# Designing a nanobody against a polymerase beta nucleotidyltransferase domain-containing protein

The target is a polymerase beta nucleotidyltransferase domain-containing protein from the Patescibacteria group.

Target sequence: MNIRTPIELTQPDNELLTPLPIEALILFGSHAQNVASEWSDYDIAVLVKSNLSKQQRKQIYDKVYDLVSKKINRLVDIDIVFLPEAPMELQNHVAKYGKVLYEQNAQVFPRFRESVMRNYADFAPLRQIFQNATLARITP

Starting nanobody, numbered sequentially rather than by an antibody scheme: QVQLQESGGGLVQAGGSLRLSCAASGNITPDDPMGWYRQAPGKEREFVAGILDGVILYADSVKGRFTISRDNAKNTVYLQMNSLKPEDTAVYYCAALVPEEDRMYWGQGTQVTVSS

Co-folded model of the target and the binder:
């Protein structure tokens, strides 16, 4: 039976996260899009404030890894990325296809999604300029 | 820390001119596209002009009145704004796209006010 185990955080799990400067945890990638195999990596995005130290990020990484690993009954990788400093395409992917595991309040993920998708759309003219300039160099 | 620093905004009468400058530092190089956007009160931010090498794009609303240029040695982009109209009143933002890093950057903005 190929049943994917959903990741759900319990109230005790949430209570471990609330003291940390974590605004949201978001599942993305194949598990969020319901196309994962039992051997697919779990992709977790962590929305944090941009002023965190390296030690704070390590503490958050370890806590998130520990909590997520307890929900998975398989030996698979857990990939954790921090937002908002992730690449533009990754942030847009998380905004579009991500599933919320935890958020400080119900407005966190909707506001993230709106901000990221608007900002990505705003840069379409500069992406076009880059594409046209690149083509001109390759095909004089 | 990557920085985009705008300057040159101010108050000008309709029909006048202003020149905006945007100095880039950090990971932004002459190989990265740069441009100008603006946001008027109560409106969405809109593209004004962009440049990389010999490729330039203008919004229709500013064609023939605004000219974008770039000094690669100074890592600075300019917007020459001529024949200014009250509807050009907005906060003007410098922007850069760094494709190799897949990152987008905004400046803090400079106010342009065109009096009728």
């Amino acid at each position: 039976m190929n049943i994917r185990t959903p990741i759900e955080l319990t109230q005790p799990d949430n209570e471990l996260l609330t003291p940390l400067p974590i605004e949201a945890l978001i599942l993305f990638g194949s598990h969020a899009q319901n196309v994962a195999s039992e051997w697919s990596d779990y992709d977790i995005a962590v929305l944090v404030k941009s002023n965190l130290s390296k030690q704070q990020r390590k503490q958050i990484y370890d806590k998130v890894y520990d909590l997520v690993s307890k929900k998975i009954n398989r030996l698979v990788d857990i990939d954790i990325v921090f937002l908002p400093e992730a690449p533009m395409e990754l942030q847009n992917h998380v905004a579009k296809y991500g599933k919320v595991l935890y958020e400080q309040n119900a407005q966190v993920f909707p506001r993230f999604r709106e901000s990221v998708m608007r900002n990505y759309a705003d840069f379409a003219p500069l992406r076009q300029i880059f594409q046209n300039a690149t083509l001109a160099r390759i095909t004089p | 820390q990557v920085q985009l620093q705008e300057s040159g905004g101010g108050l000008v009468q309709a029909g006048g001119s202003l020149r905006l400058s945007c100095a880039a530092s950090g990971n932004i190089t002459p190989d990265d596209p740069m441009g100008w956007y603006r946001q008027a009160p109560g409106k969405e931010r809109e593209f004004v002009a962009g440049i990389l090498d010999g490729v330039i794009l203008y919004a229709d609303s500013v064609k023939g009145r605004f000219t974008i240029s770039r000094d690669n040695a100074k890592n600075t982009v300019y917007l020459q704004m001529n024949s200014l109209k009250p509807e050009d009143t907005a906060v003007y933002y410098c922007a850069a796209l760094v494709p190799e890093e897949d990152r987008m950057y905004w400046g803090q903005g400079t106010q342009v006010t065109v009096s009728s």

All structures and binding effects described here are computed predictions, not measurements.

## CDR2, CDR3 and the target's helical face

The first mutant carries G50W and D53Q in CDR2. Binder Gly50 only grazes target Leu126 and Ile129, while Asp53 forms a salt bridge with target Arg137. Predicted affinity decreases sharply, and the starting sequence remains the working design. The mutant cannot be placed reliably on the target, so no contacts explain the result. Crowding by the bulky tryptophan is one possibility.

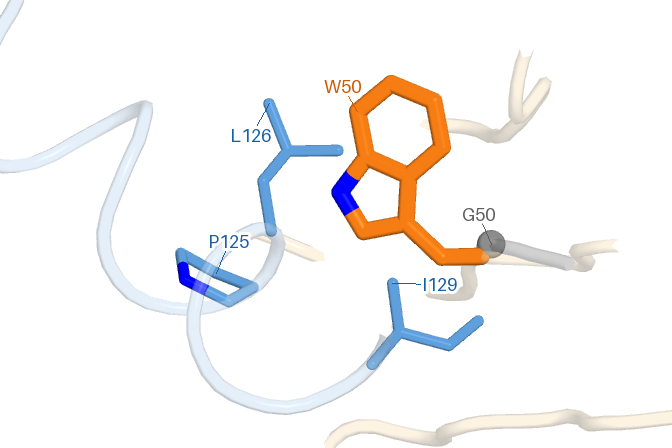
G50W near target Pro125, Leu126 and Ile129, with the old residue gray, the new one orange and target residues blue. Only one of the repeated predictions is pictured each time, with dashes for its possible hydrogen bonds; the discussion ignores those that don't recur across predictions.

Next come V55L in CDR2 and R103E in CDR3. Val55 rests against target Ile129, Asn132 and Ala133, and Arg103 hydrogen-bonds to the backbone of target Glu85. Predicted affinity is essentially unchanged, and neither substitution is kept. Leu55 retains only the Asn132 and Ala133 contacts, and Glu103 finds no lasting partner, which suggests that the arginine's bond is dispensable.

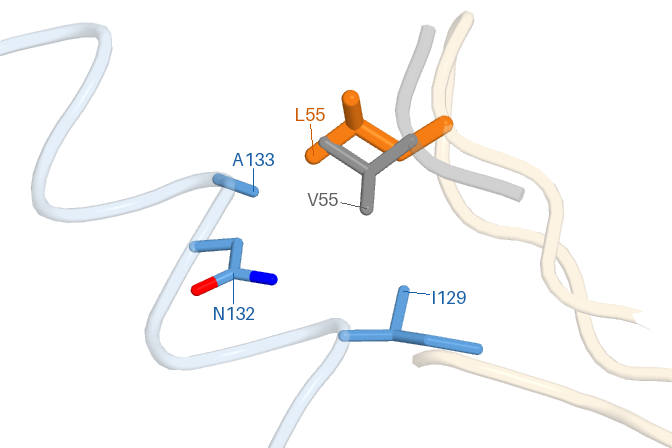
V55L beside target Ile129, Asn132 and Ala133.

L97I and P99V both alter CDR3, where Leu97 lies against target Met88, Phe123, Leu126 and Arg127, and Pro99 meets target Phe130. This mutant is expected to be a stronger binder and becomes the working design. Ile97 keeps its partners except Met88, Val99 still meets Phe130, and binder Leu57 leaves target Pro125. The contacts do not explain the gain, although either β-branched side chain may suit the loop's shape better.

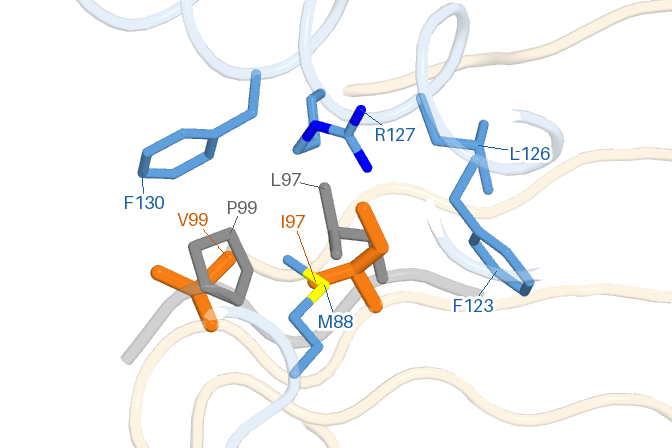
L97I and P99V with target Met88, Phe123, Leu126, Arg127 and Phe130.

## Around target Phe130

L52P is paired with R103I. In CDR2, Leu52 covers target Phe130 and Ala133, while Arg103 leans on target Glu85 and bonds to its backbone. A much weaker binder is expected, and the pair is dropped. Pro52 touches target Ile129 instead, Ile103 makes no stable contact, and binder Met104 loses target Asn119. Since removing Arg103 is tolerated in the earlier mutant, suspicion falls on the proline, which gives up Phe130 and may distort the backbone.

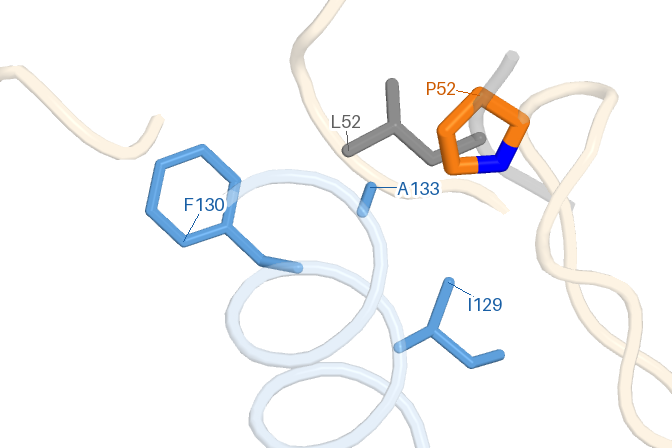
L52P near target Ile129, Phe130 and Ala133.

P33Q changes a CDR1 proline that contacts target Phe130, and Y105I changes a CDR3 tyrosine that just brushes target Phe123. Predicted affinity decreases greatly, so the working design stands. Gln33 reaches target Leu126 as well as Phe130, and Ile105 stays peripheral. However, binder Val99 loses Phe130, and binder Val55 loses target Asn132. A polar amide may sit poorly on this hydrophobic patch, though losing the tyrosine could also matter.

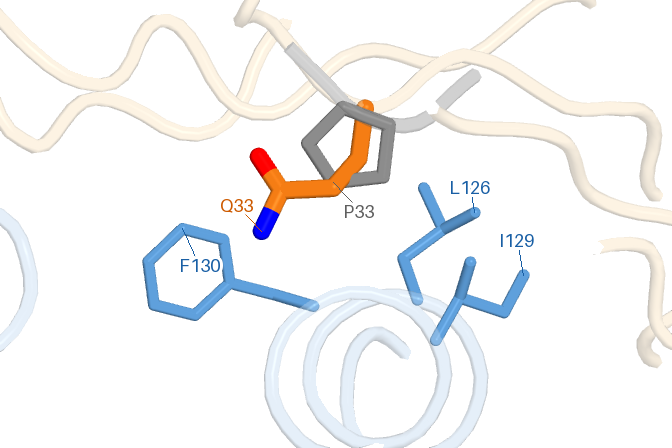
P33Q with target Leu126, Ile129 and Phe130.

The following mutant combines I51G and V99I. Ile51 in CDR2 has only marginal contact with target Ile129, and Val99 sits on target Phe130. Predicted affinity hardly moves, and neither change is adopted. Gly51 remains marginal and Ile99 keeps Phe130, so an extra carbon at position 99 seems to add little.

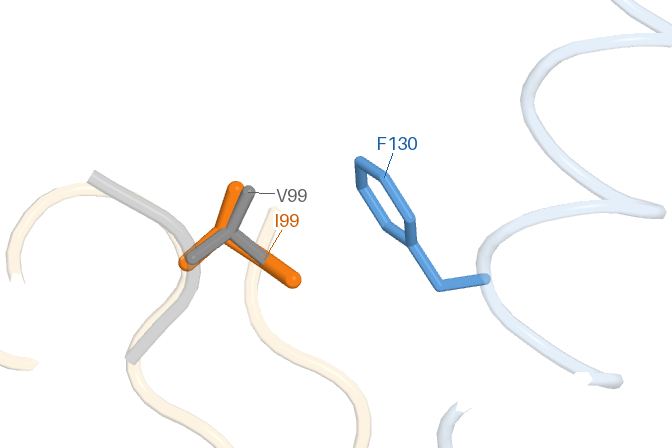
V99I against target Phe130.

## CDR3 between target Met88 and Phe123

R103Q and M104F change neighbors in CDR3. Arg103 engages target Glu85, and Met104 nestles among target Met88, Asn119, Tyr120 and Phe123. Predicted affinity increases, and both substitutions enter the working design. Gln103 hydrogen-bonds to the backbone of the target loop at Pro84, Glu85 and Ala86, while Phe104 keeps methionine's partners. An amide can both donate and accept backbone hydrogen bonds, and a rigid ring suits aromatic surroundings, so either change could contribute.

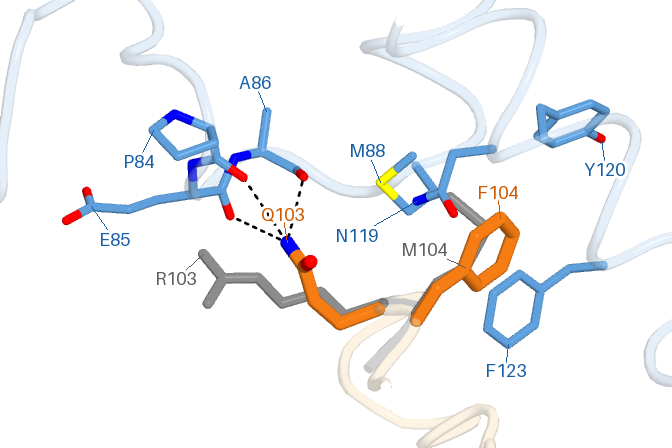
R103Q and M104F with target Pro84, Glu85, Ala86, Met88, Tyr120 and Phe123.

V99W and D102Y follow. Val99 touches target Phe130, while Asp102 lies against target Pro87 and Met88 and hydrogen-bonds to the backbone of target Met88 and Glu89. The mutant is expected to be a far weaker binder and is discarded. Trp99 spans target Arg127 and Phe130. Tyr102 rests on Glu89 and, of the old hydrogen bonds, retains only the main-chain link to Met88. The large rings may be hard to accommodate without shifting CDR3.

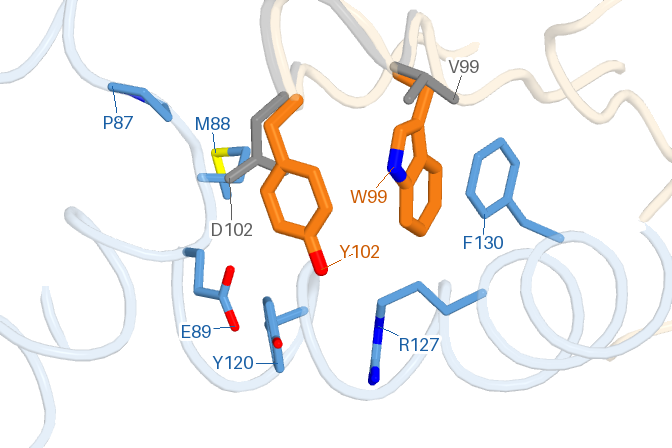
V99W and D102Y with target Pro87, Met88, Glu89, Arg127 and Phe130.

Near the start of CDR3, A95I and I97S replace an alanine touching target Phe123 and an isoleucine touching target Phe123, Leu126 and Arg127. Predicted affinity decreases steeply, and neither is retained. Ile95 adds Leu126, but Ser97 scarcely reaches the target. Binder Tyr37 and Phe104 also lose target Leu126 and Tyr120, respectively, and binder Trp106 loses its hydrogen bond to target Asn119. Serine probably leaves hydrophobic surface uncovered, and added bulk at 95 may displace neighbors.

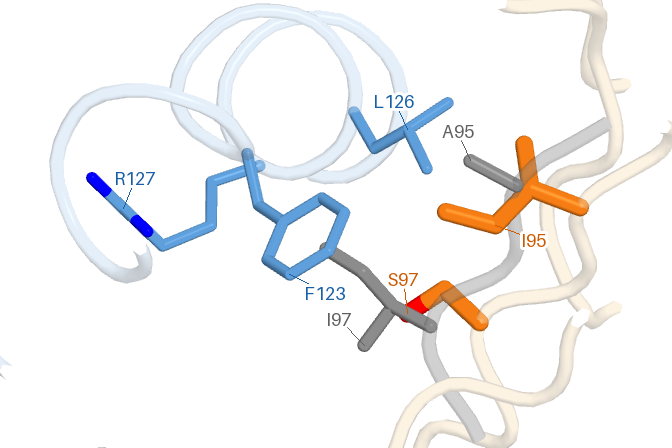
A95I and I97S beside target Phe123, Leu126 and Arg127.

## The target's hydrophobic ridge and neighboring loop

L52F comes with D102G. Leu52 contacts target Phe130 and Ala133, and Asp102 holds target Pro87 through Glu89. Expected binding is about the same, leaving the working design as it is. Phe52 keeps leucine's partners and Gly102 keeps only the main-chain bond to target Met88, while binder Val55 loses target Asn132. The aspartate side chain thus appears less important than its contacts suggest, unless Phe52 compensates.

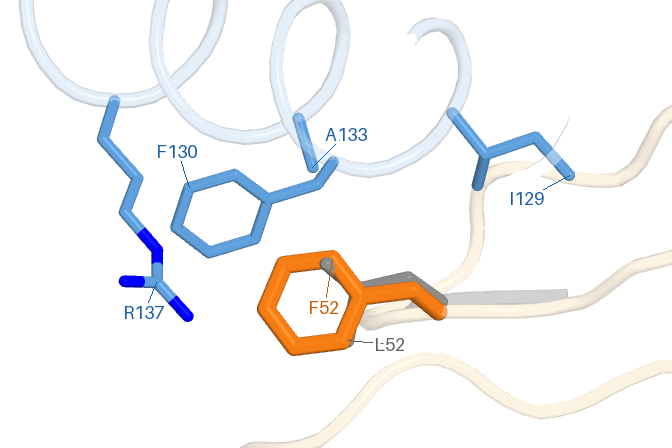
L52F with target Ile129, Phe130, Ala133 and Arg137.

P33G and I97R replace the proline on target Phe130 and the isoleucine on target Phe123, Leu126 and Arg127. A weaker binder is expected, and the mutant is set aside. Gly33 merely skims Leu126, Arg97 keeps Leu126 and Arg127 but not Phe123, and binder Tyr37 loses Leu126. Reduced contact with the target's phenylalanines is a plausible cost, as is a positive charge next to Arg127.

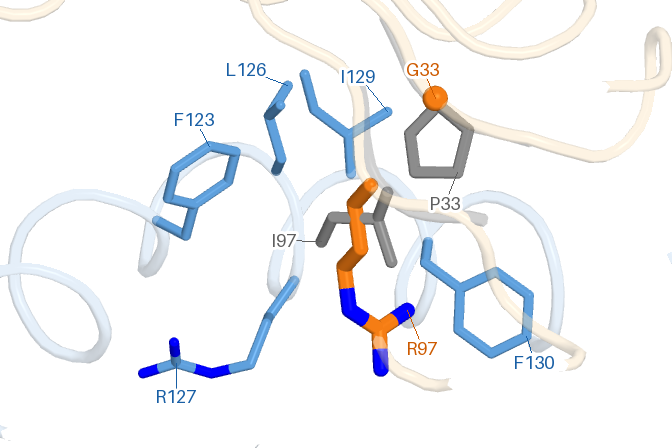
P33G and I97R with target Phe123, Leu126, Arg127 and Phe130.

In the D102M and F104L mutant, the outgoing aspartate engages target Pro87 through Glu89, and the phenylalanine contacts target Met88, Asn119, Tyr120 and Phe123. Predicted affinity decreases markedly, so both old residues stay. Met102 keeps the main-chain bond and touches Pro87 and Phe123, but Leu104 contacts only target Asp122 and Phe123. Binder Ala95 and Trp106 lose Phe123, and Trp106 loses its bond to Asn119. Poorer filling around position 104 likely outweighs a new salt bridge from binder Arg45 to Asp122.

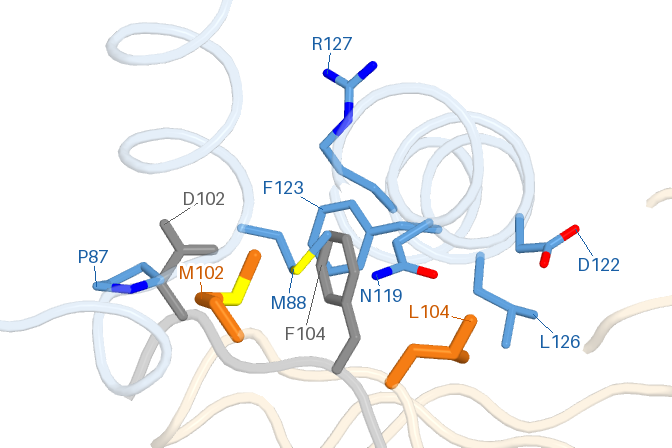
D102M and F104L with target Pro87, Met88, Asn119, Asp122 and Phe123.

G50N and E101I alter lightly engaged residues: Gly50 near target Leu126 and Ile129, and Glu101 of CDR3 near target Pro87. There is no appreciable change in predicted affinity, and neither is carried forward. Asn50 settles against Leu126 and Ile129 and bonds to the backbone of target Pro125, while Ile101 stays peripheral. Binder Leu52 gains Ile129, but binder Asp31 loses a salt bridge to target Arg137, and binder Val55 leaves target Asn132 and Ala133. Gains and losses may cancel.

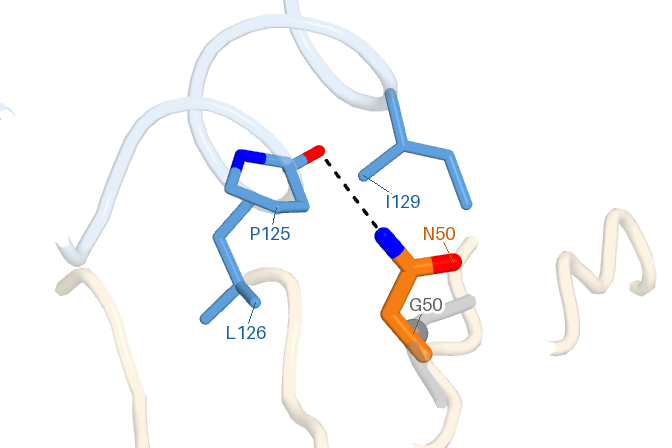
G50N beside target Pro125, Leu126 and Ile129.

G35P in CDR1 accompanies V99Y. Gly35 lies at the edge of contact with target Leu126, and Val99 rests on target Phe130. The result is expected to be a much weaker binder and is not kept. Pro35 presses on Leu126, while Tyr99 leaves Phe130 to contact target Arg127 and Gln131 and bond to their backbone. Contacts also shift at binder Tyr37, Phe47, Leu52 and Val55, and binder Asp31 loses its salt bridge. Such widespread change suggests that the nanobody is seated less favorably.

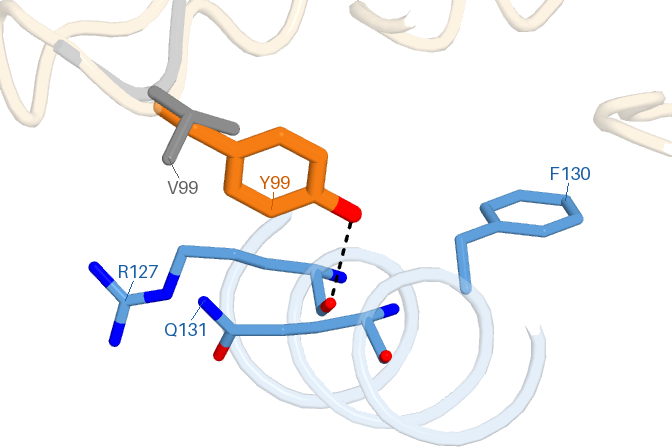
V99Y with target Arg127, Phe130 and Gln131.

L57F and A95N change a CDR2 leucine, which in this working design meets target Pro125 and Ile129, and the alanine on target Phe123. Predicted affinity decreases, and the pair is rejected. Phe57 trades Pro125 for target Gln128, Asn95 stays on Phe123, and binder Tyr37 loses target Leu126. That last loss also accompanies A95I, hinting that position 95 has little spare room, although neither mutant isolates it.

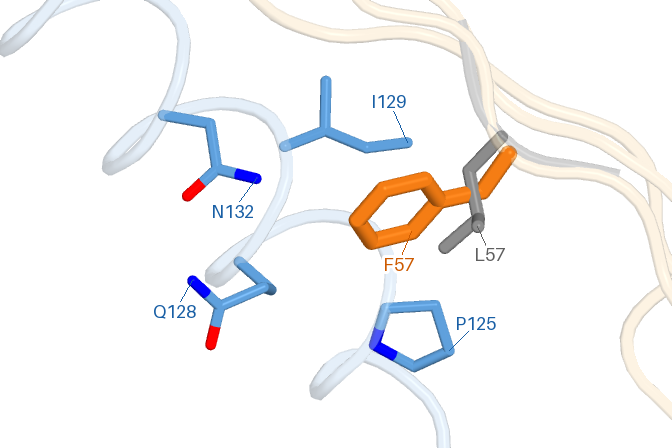
L57F near target Pro125, Gln128, Ile129 and Asn132.

## Target Arg127 and Arg137

G54E and F104Y are made together. Gly54 in CDR2 has no persistent target contact, whereas Phe104 sits among target Met88, Asn119, Tyr120 and Phe123. Predicted affinity increases, making this the working design. Tyr104 preserves those contacts and adds a hydrogen bond to target Arg127, while Glu54 remains unengaged. The new hydroxyl is the likelier source of the gain, but an indirect effect of Glu54 is possible.

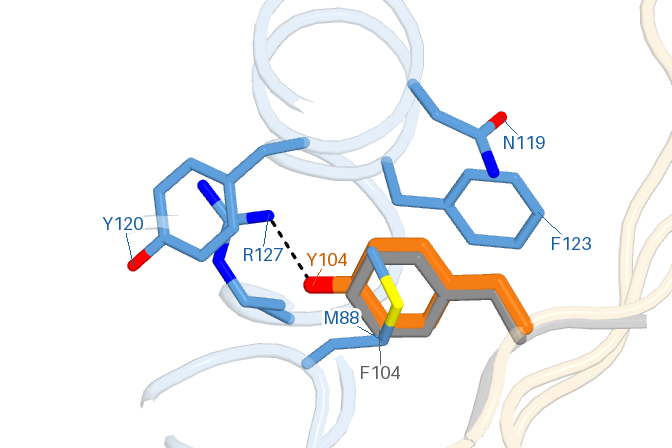
F104Y among target Met88, Asn119, Tyr120, Phe123 and Arg127.

D53G and A96R replace the aspartate bridging to target Arg137 and a CDR3 alanine that hardly contacts target Phe123 and Leu126. Predicted affinity stays about level, and the working design is unchanged. Gly53 has no lasting partner, Arg96 remains marginal, and binder Asp31 also loses its bridge to Arg137. These salt bridges seem to contribute little, perhaps because water competes for the charges.

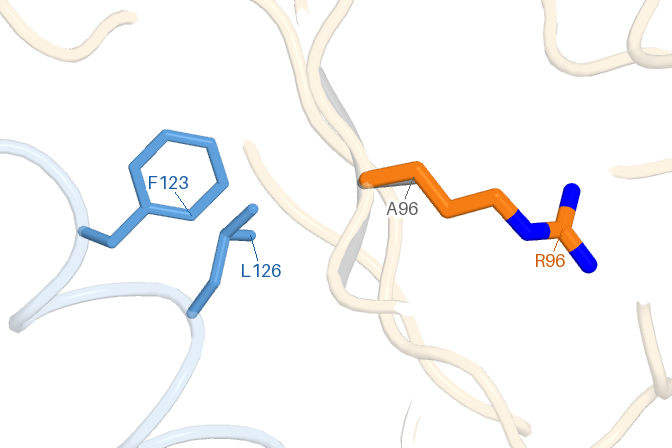
A96R near target Phe123 and Leu126.

## The interface as a whole

The best design carries G54E, L97I, P99V, R103Q and M104Y. Its interface is modelled with confidence, and it is expected to be a much stronger binder than the starting nanobody.

Final sequence: QVQLQESGGGLVQAGGSLRLSCAASGNITPDDPMGWYRQAPGKEREFVAGILDEVILYADSVKGRFTISRDNAKNTVYLQMNSLKPEDTAVYYCAAIVVEEDQYYWGQGTQVTVSS

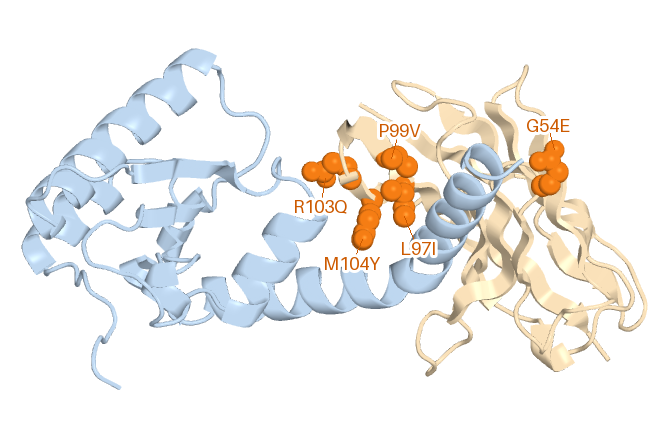
The final complex, with the target pale blue, the binder pale orange and side chains that differ from the start as orange spheres.

Because every mutant changes a pair of residues, preferences at single positions are inferences. The predictions favor close hydrophobic coverage of target Phe123, Leu126, Ile129 and Phe130. In CDR3, this means a small alanine at 95, isoleucine at 97 and a compact branched residue, valine or isoleucine, at 99. Binder Pro33, leucine or phenylalanine at 52, and aliphatic residues at 55 and 57 extend that surface, supported by framework Tyr37, Phe47 and Trp106.

At binder position 104, the predictions favor an aromatic ring, especially tyrosine, which can also bond to target Arg127. Glutamine at 103 suits the backbone of the target loop, and position 102 supplies a main-chain bond to target Met88 with either aspartate or glycine. Salt bridges to target Arg137 appear optional.

The predictions disfavor mutants with large rings at binder positions 50, 99 or 102, polar residues at 97, larger residues at 95, leucine at 104, proline at 35 or 52, or a replacement for Pro33. Added contacts are not expected to help when they come at the expense of the existing hydrophobic fit.